# Seventeen edits to a three-helix minibinder against a prolyl-tRNA synthetase associated domain

The target is a prolyl-tRNA synthetase associated domain-containing protein from Eubacteriales, and the sequence used here may be one domain of it. The binder is a 68-residue minibinder. Every structure and outcome below comes from computation; nothing has been measured, so each effect is a model's expectation awaiting an experiment.

Target sequence: MFYVSEINHEAPKEFENETQRLIYEALAKLDIPFDRVTNDYIVSMEDCVEVNKVLGASIVKNLFLCNRQETEFYLYVTRDNKRFKTKIFSKALGVSRLSFAPEEALTEYLGVKIGAANPFSLVYDKDSKVHLVIDEELMEYEKIACNDATNNAHISITTGDLFEKYLPYTGHEPVILHVDEEEEQA

Starting binder sequence: QKEELKERARRAFDYLKKKKKPIDPNLLFLYQDIMKDDDDDDDDDDLEEAYMYIRIAFKNNGLDDFFQ

The two are predicted to dock like this:
């Protein structure tokens, strides 16, 4: 049976990695209230649904991308079930076609493993090298929910606190982008 | 070939569920994109890159023999 804890509002007592520590230090410094759950390792979409139910917020999709030269890096945050294609995203953003960034870039810029990128991890990007792009649909969300740089805990904060407090603190000004799920004809 | 990659991806995620190995939700969401990808565009590059990330995640969990 998949386990999700009840909600609490406290940082973990010990941190698994530096990015996790930086996230909770930022939330504390900024006085941002957050909901937190711990959970069994997620292995299915049904597990994600159970986490979403307890948090009262849907875990968002995060894609870490780069240009061909690997000199520009992008974190794209969107709705969990919105189909992603690099061609459509790149055209909407007005850049040459992007690709998925290498694992080394995730470690270097965000301090996370492949698949664990999220907007909270931008606190690790002290030089603001990562370009943040947020799907405009997410502006309608009351809360943004993501992993806390681990696979066994998730947090949510209000969308307002994310944009007005957290992201400015990390030095990242997002591009709010309209992205279609399918390429338009003509 | 796209259908072969989809089949391998499906087997990989079924194996993860059986073995209860951790996957970040971002990789699960990417899996959903792979399985939704049909012939409405010819973008095999996205599918191949996404599959490569799935293989790296398996390798990091000590599961790289699954892909042999």
């Amino acid at each position: 049976m998949f386990y999700v804890s009840e909600i609490n509002h406290e940082a973990p007592k010990e941190f698994e990695n530096e990015t996790q520590r930086l996230i909770y230090e930022a939330l504390a410094k900024l006085d941002i209230p957050f909901d937190r759950v711990t959970n069994d390792y997620i292995v299915s979409m049904e597990d994600c649904v159970e986490v979403n139910k307890v948090l009262g917020a849907s875990i968002v999709k995060n894609l870490f991308l780069c240009n061909r030269q690997e000199t520009e890096f992008y974190l794209y945050v969107t709705r969990d079930n919105k189909r992603f294609k690099t061609k459509i995203f790149s055209k909407a953003l007005g850049v040459s076609r992007l690709s998925f960034a290498p694992e080394e870039a995730l470690t270097e810029y965000l301090g996370v493993k492949i698949g664990a990128a999220n907007p909270f991890s931008l606190v690790y990007d002290k030089d603001s090298k990562v370009h943040l792009v947020i799907d405009e649909e997410l502006m309608e969300y009351e809360k943004i929910a993501c992993n806390d740089a681990t696979n066994n805990a998730h947090i949510s904060i209000t969308t307002g606190d994310l944009f007005e407090k957290y992201l400015p603190y990390t030095g990242h000004e997002p591009v709010i982008l309209h992205v279609d799920e399918e390429e338009e004809q003509a | 070939q796209k259908e072969e990659l989809k089949e391998r991806a499906r087997r990989a995620f079924d194996y993860l569920k059986k073995k209860k190995k951790p996957i970040d939700p971002n990789l699960l969401f990417l899996y959903q994109d792979i399985m939704k990808d049909d012939d409405d565009d010819d973008d095999d590059d996205d599918l191949e890159e996404a599959y490569m990330y799935i293989r790296i995640a398996f390798k990091n969990n000590g599961l790289d023999d699954f892909f042999q």

In the starting model, the binder meets the target mostly through a loop at residues 22–24, the helix after it, an acidic loop, and the third helix. From the first helix, K17 touches the target's V43. In the loop, P22 lies against the target's Y41 and N151, and D24 sits by G115 and A116, with a hydrogen bond to the backbone of A116. On helix 2, F29 is surrounded by the target's M45, I59, V60, K61 and D80, while D33 forms a salt bridge with K61. The acidic loop, a run of aspartates, faces the target's basic residues R83, K85 and R97. On helix 3, E49 hydrogen-bonds to the backbone of F100, and Y53 and I56 reach I114. Each design below changes one residue of the reference, which is the best design so far and at first is this starting model.

1. The first design carries D24F, in the loop that leads into helix 2. The modelled interface improves, and D24F joins the reference. The aspartate touched the target's G115 and A116 and hydrogen-bonded to the backbone of A116. The phenylalanine gives up that bond but keeps both neighbors and adds N147, T150 and N151. A likely reason is that a large aromatic ring covers more of this surface than a small charged group can.

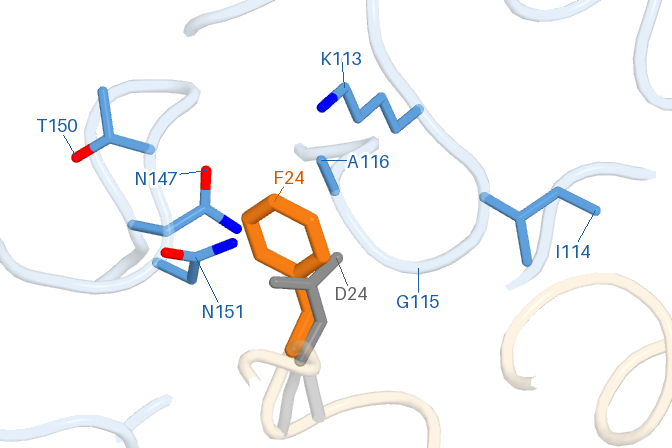
Close-up of D24F, with the old side chain in gray, the new one in orange and the target's K113, I114, G115, A116, N147, T150 and N151 in blue. These views use one predicted model apiece and draw its polar contacts as dashes; the text goes by what most predictions agree on, which may be fewer bonds.

2. With F24 in place, the next design makes the edit F29G, in helix 2. It is predicted to be strongly damaging, and the reference stands. F29 touches the target's M45, C48, I59, V60, K61 and D80; glycine keeps only faint contact with M45 and K61. The loss probably reflects the missing side chain, which leaves a largely nonpolar patch of the target without its aromatic partner.

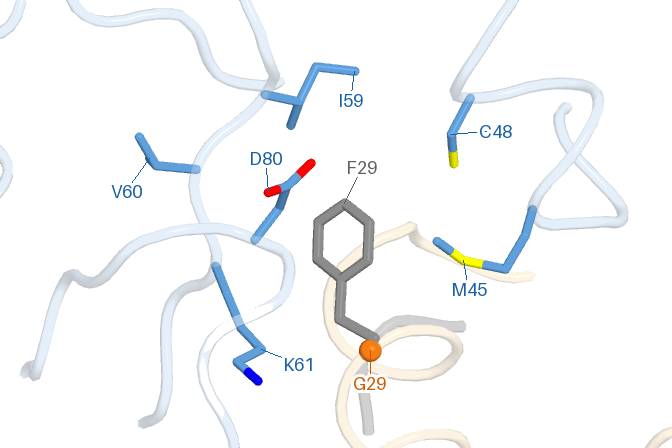
Close-up of F29G beside the target's M45, C48, I59, V60, K61 and D80.

3. D45E lengthens an acidic side chain at the start of helix 3. The edit is computed to be favorable, so the reference now carries D24F/D45E. D45 had only a light contact with the target's R97, whereas E45 lies against it and forms a salt bridge. The charge is the same in both, so the extra length of glutamate is the plausible difference.

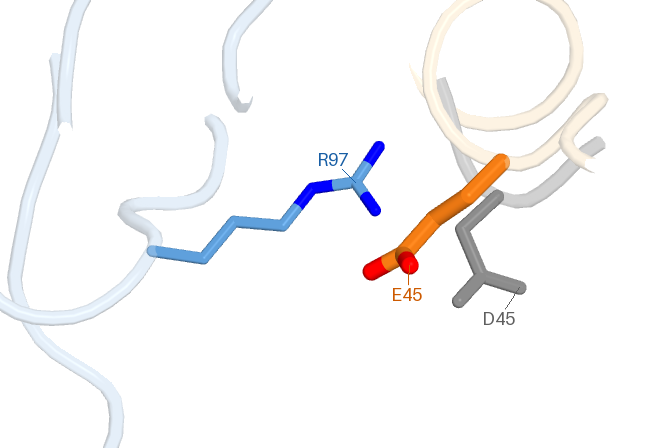
Close-up of D45E and the target's R97.

4. A57I puts a bulkier nonpolar residue on helix 3. It is predicted to be tolerated, ranking about level with the reference, and it is not carried forward. A57 makes slight contact with the target's I114, and isoleucine makes a fuller one. Elsewhere, the salt bridges from D37 to K85 and from D39 to R83 disappear from the model, which may offset the added nonpolar contact.

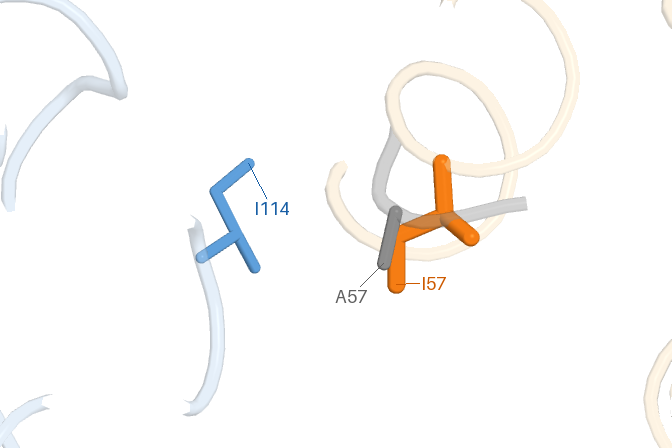
Close-up of A57I and the target's I114.

5. Q32R introduces a positive charge on helix 2. The design ranks worse than the reference, which is unchanged. Q32 rests against the target's M45. The arginine leaves it for D80, forming a salt bridge and a hydrogen bond to that residue's backbone, and also touches N81. Opposite charges suit each other here, yet the new pairing apparently does not repay what is lost, including the contact with M45.

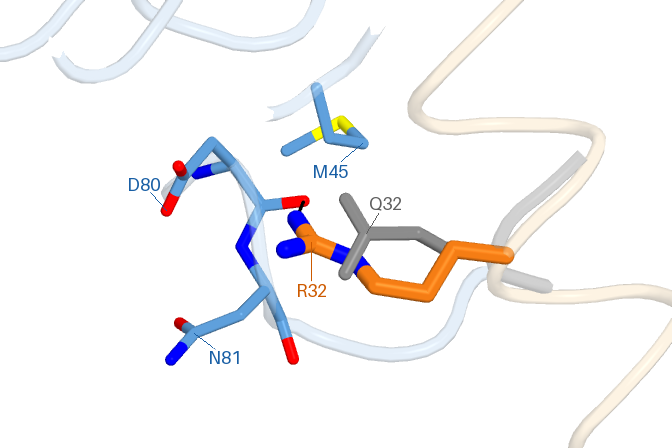
Close-up of Q32R with the target's M45, D80 and N81.

6. K17Q removes a positive charge near the end of helix 1. The modelled interface deteriorates, and K17 stays. The lysine only grazes the target's V43 and S44, while the glutamine gains a hydrogen bond to the backbone of V43. The local contacts therefore do not explain the decline, although the neighboring L16 loses its own contact with V43.

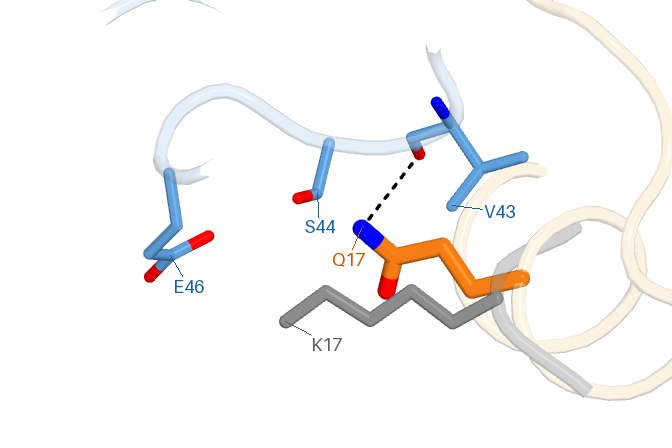
Close-up of K17Q near the target's V43, S44 and E46.

7. E49D shortens an acidic side chain on helix 3. This is computed to be unfavorable, and the reference is kept. E49 lies against the target's S99 and F100 and hydrogen-bonds to the backbone of F100. The aspartate still touches F100 but loses S99 and the hydrogen bond. With the charge unchanged, the shorter reach is the likely problem.

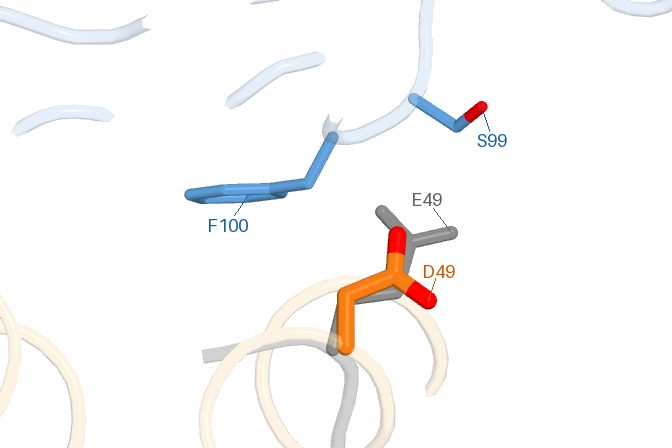
Close-up of E49D with the target's S99 and F100.

8. E49A, at the same position, takes away the acid altogether. It too ranks worse than the reference, which still holds D24F/D45E. Alanine, like aspartate, keeps contact with the target's F100 while losing S99 and the hydrogen bond to the backbone of F100. Both replacements thus point to the full glutamate, with its hydrogen bond, as the better fit.

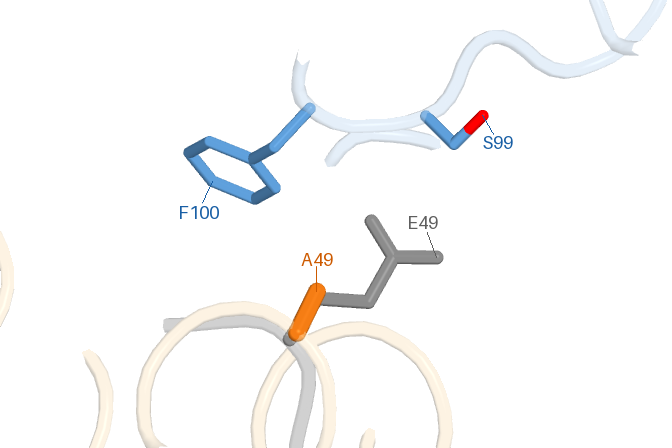
Close-up of E49A with the target's S99 and F100.

9. D37A removes one acid from the loop after helix 2. The edit is predicted to be advantageous, and the reference becomes D24F/D45E/D37A. D37 formed a salt bridge with the target's K85; A37 has only a faint contact with R83. Nearby, D39 loses its salt bridge with R83 and D43 loses one with R97, while D41 gains one with R83. The contacts do not show a clear net gain. Less repulsion within a crowded run of aspartates is one possible explanation.

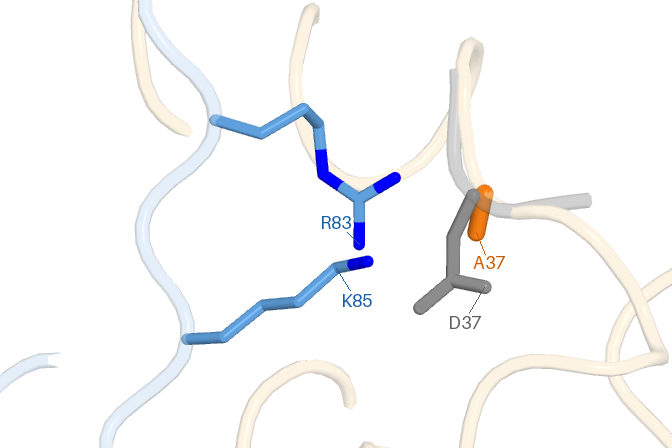
Close-up of D37A with the target's R83 and K85.

10. Q32R returns, now in the presence of A37. Again the modelled interface deteriorates, and Q32 is retained. As before, arginine trades the contact with the target's M45 for a salt bridge and a backbone hydrogen bond at D80. This time K36 also loses its hydrogen bond to the backbone of N81. The same result in two references strengthens the inference that the charge pair at D80 is a poor exchange.

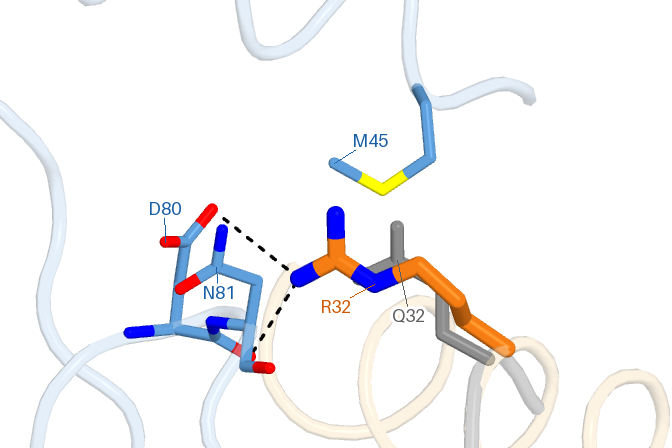
Close-up of Q32R, made with A37 present, beside the target's M45, D80 and N81.

11. N60E adds a negative charge toward the end of helix 3. The design holds level with the reference and is not carried forward. N60 hydrogen-bonds to the target's E103; E60 loses that bond and sets two like charges near each other. That should be unfavorable, so the neutral result suggests that this contact contributes little to the prediction.

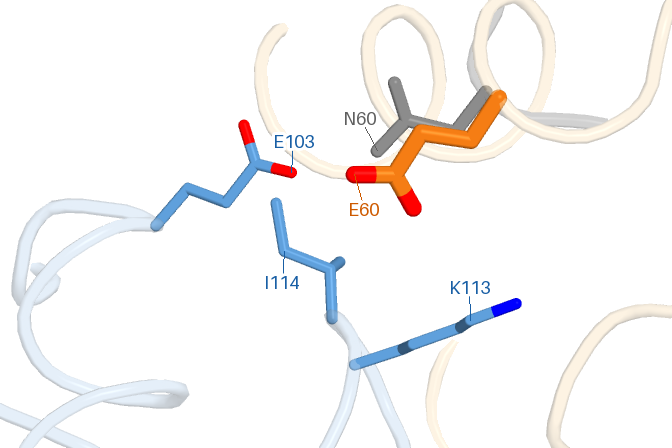
Close-up of N60E near the target's E103, K113 and I114.

12. D38P places a proline in the acidic loop. It is predicted to be tolerated, with no real change in rank, and D38 remains in the reference. Both residues make only slight contact with the target's R83. D41 loses its contact with K85, and Y53 its hydrogen bond to the backbone of A101, yet the prediction hardly moves. The small role of residue 38 at the interface probably explains the tolerance.

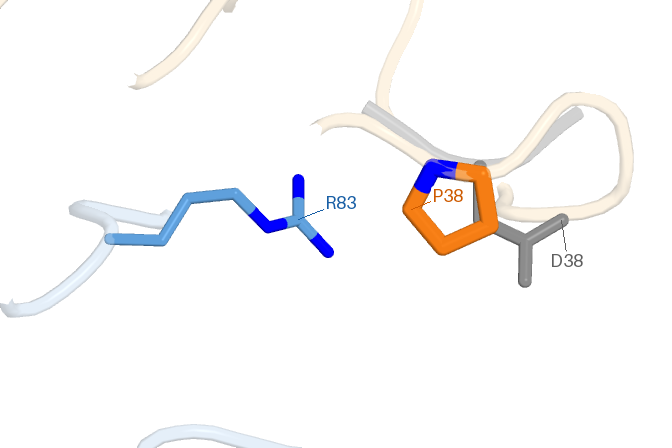
Close-up of D38P and the target's R83.

13. F24H replaces the phenylalanine acquired in the first design with a smaller, more polar ring. The outcome is far worse, and F24 stays. Histidine still touches the target's G115, A116, T150 and N151 but loses N147. Its polarity may suit this site poorly, though one lost neighbor seems a small change for so large a drop, and the contacts explain it only in part.

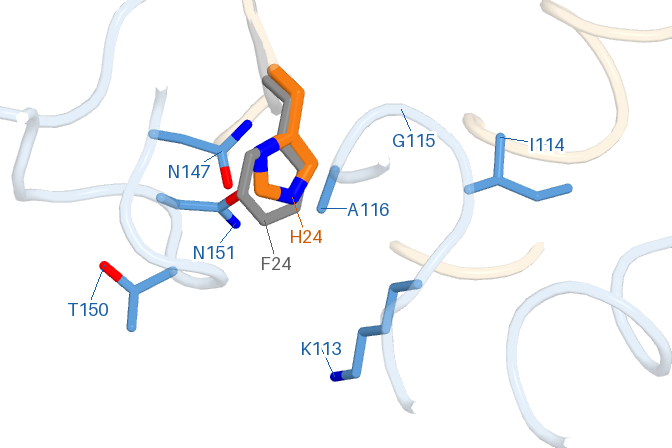
Close-up of F24H among the target's K113, I114, G115, A116, N147, T150 and N151.

14. K17Q is tried again with A37 present. It is once more computed to be unfavorable, and the reference does not change. Glutamine again gains the hydrogen bond to the backbone of the target's V43, and L16 again loses its contact there. P22 also loses N151, and F24 loses N147. Why the lysine is preferred remains unclear from its own contacts, which are slight.

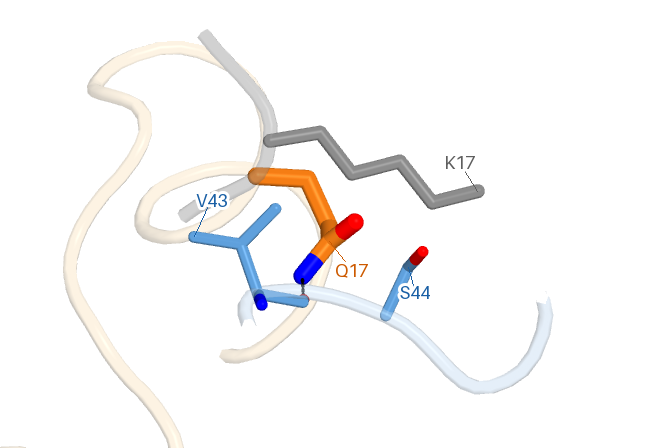
Close-up of K17Q, made with A37 present, near the target's V43 and S44.

15. A57I is also repeated in the newer reference. Here it ranks worse, where earlier it had made little difference, and A57 is kept. Isoleucine again gains contact with the target's I114, but L16 and L28 lose V43, and F29 loses V60. Across the two attempts, extra nonpolar bulk at this position brings no predicted benefit.

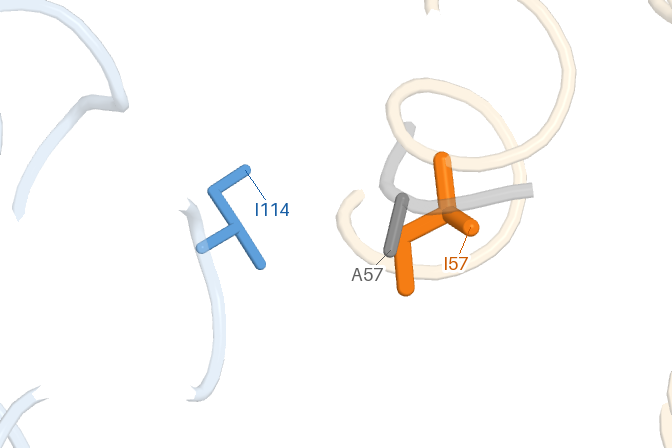
Close-up of A57I, made with A37 present, and the target's I114.

16. K36R exchanges one basic residue for another at the end of helix 2. The edit is predicted to be neutral, and K36 is retained. Both side chains hydrogen-bond to the backbone of the target's N81, although arginine gives up the lysine's contact with R83. The shared charge and hydrogen bond plausibly account for the similar rank.

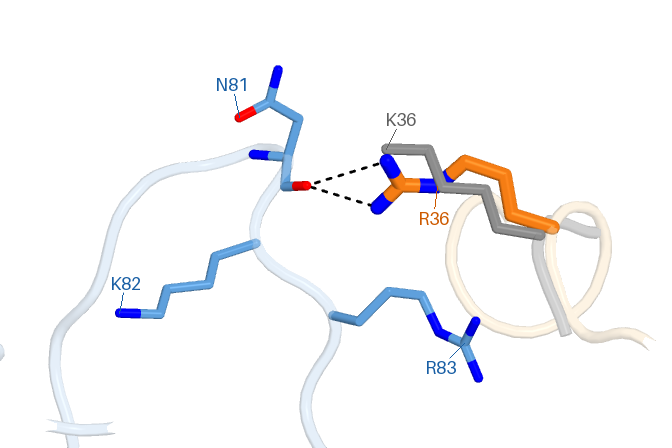
Close-up of K36R with the target's N81, K82 and R83.

17. N26Y puts a large aromatic residue near the start of helix 2. The modelled interface deteriorates, and N26 stays. The asparagine hydrogen-bonds to the backbone of the target's N62 and touches N62 and G115. Tyrosine keeps those two neighbors and adds K61 and L63, but the hydrogen bond is gone. Around it, L27 loses G115 and F29 loses V60, so the added ring seems to cost more than it brings.

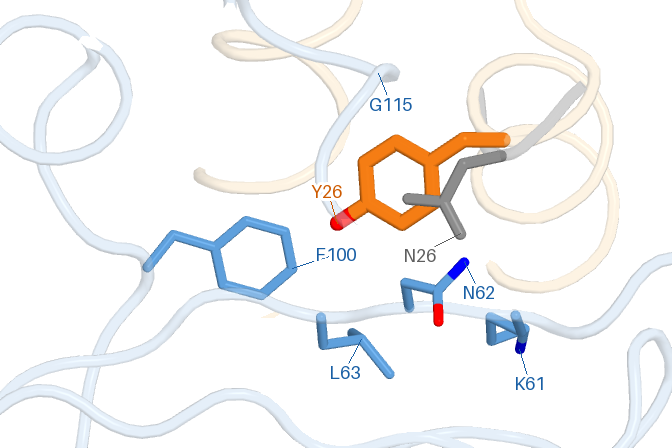
Close-up of N26Y with the target's K61, N62, L63, F100 and G115.

The best design overall is therefore D24F/D45E/D37A, the reference since the ninth design. It ranks far better than the starting model, and its interface is predicted with confidence.

Final binder sequence: QKEELKERARRAFDYLKKKKKPIFPNLLFLYQDIMKADDDDDDDEDLEEAYMYIRIAFKNNGLDDFFQ

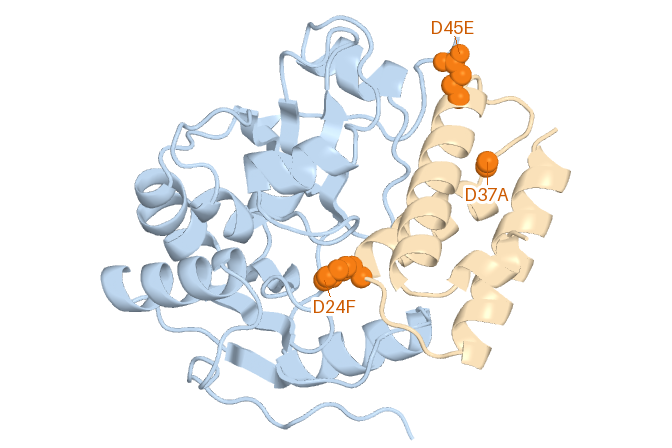
The whole final complex, with the target in pale blue, the binder in pale orange and the side chains that differ from the start shown as orange spheres.

Taken together, the predictions favor a binder that fills two sites on this target with aromatic side chains. At position 24, phenylalanine beside the target's G115, A116, N147, T150 and N151 ranks above both aspartate and histidine. At position 29, phenylalanine suits the patch formed by M45, C48, I59, V60, K61 and D80, and glycine there is the change to avoid. Aromatic bulk is not a general remedy, however: position 26 is better served by asparagine, which hydrogen-bonds to the backbone of N62, than by tyrosine.

Acids help where they reach a specific partner. Glutamate at 45 pairs with the target's R97, and glutamate at 49 bonds to the backbone of F100, a role that neither aspartate nor alanine fills. More acid is not always better, since alanine at 37 is favored over aspartate, for reasons the contacts leave open. Position 32 prefers glutamine near M45 to an arginine drawn toward D80, and position 17 prefers lysine to glutamine, again without a clear cause.

Positions 36, 38 and 60 tolerate the single replacement tried at each, while added bulk at 57 is neutral at best. D33, which pairs with K61, and Y53, which lies against F100, A101 and I114, also contribute to the modelled interface, but neither was varied, so their importance is still an assumption.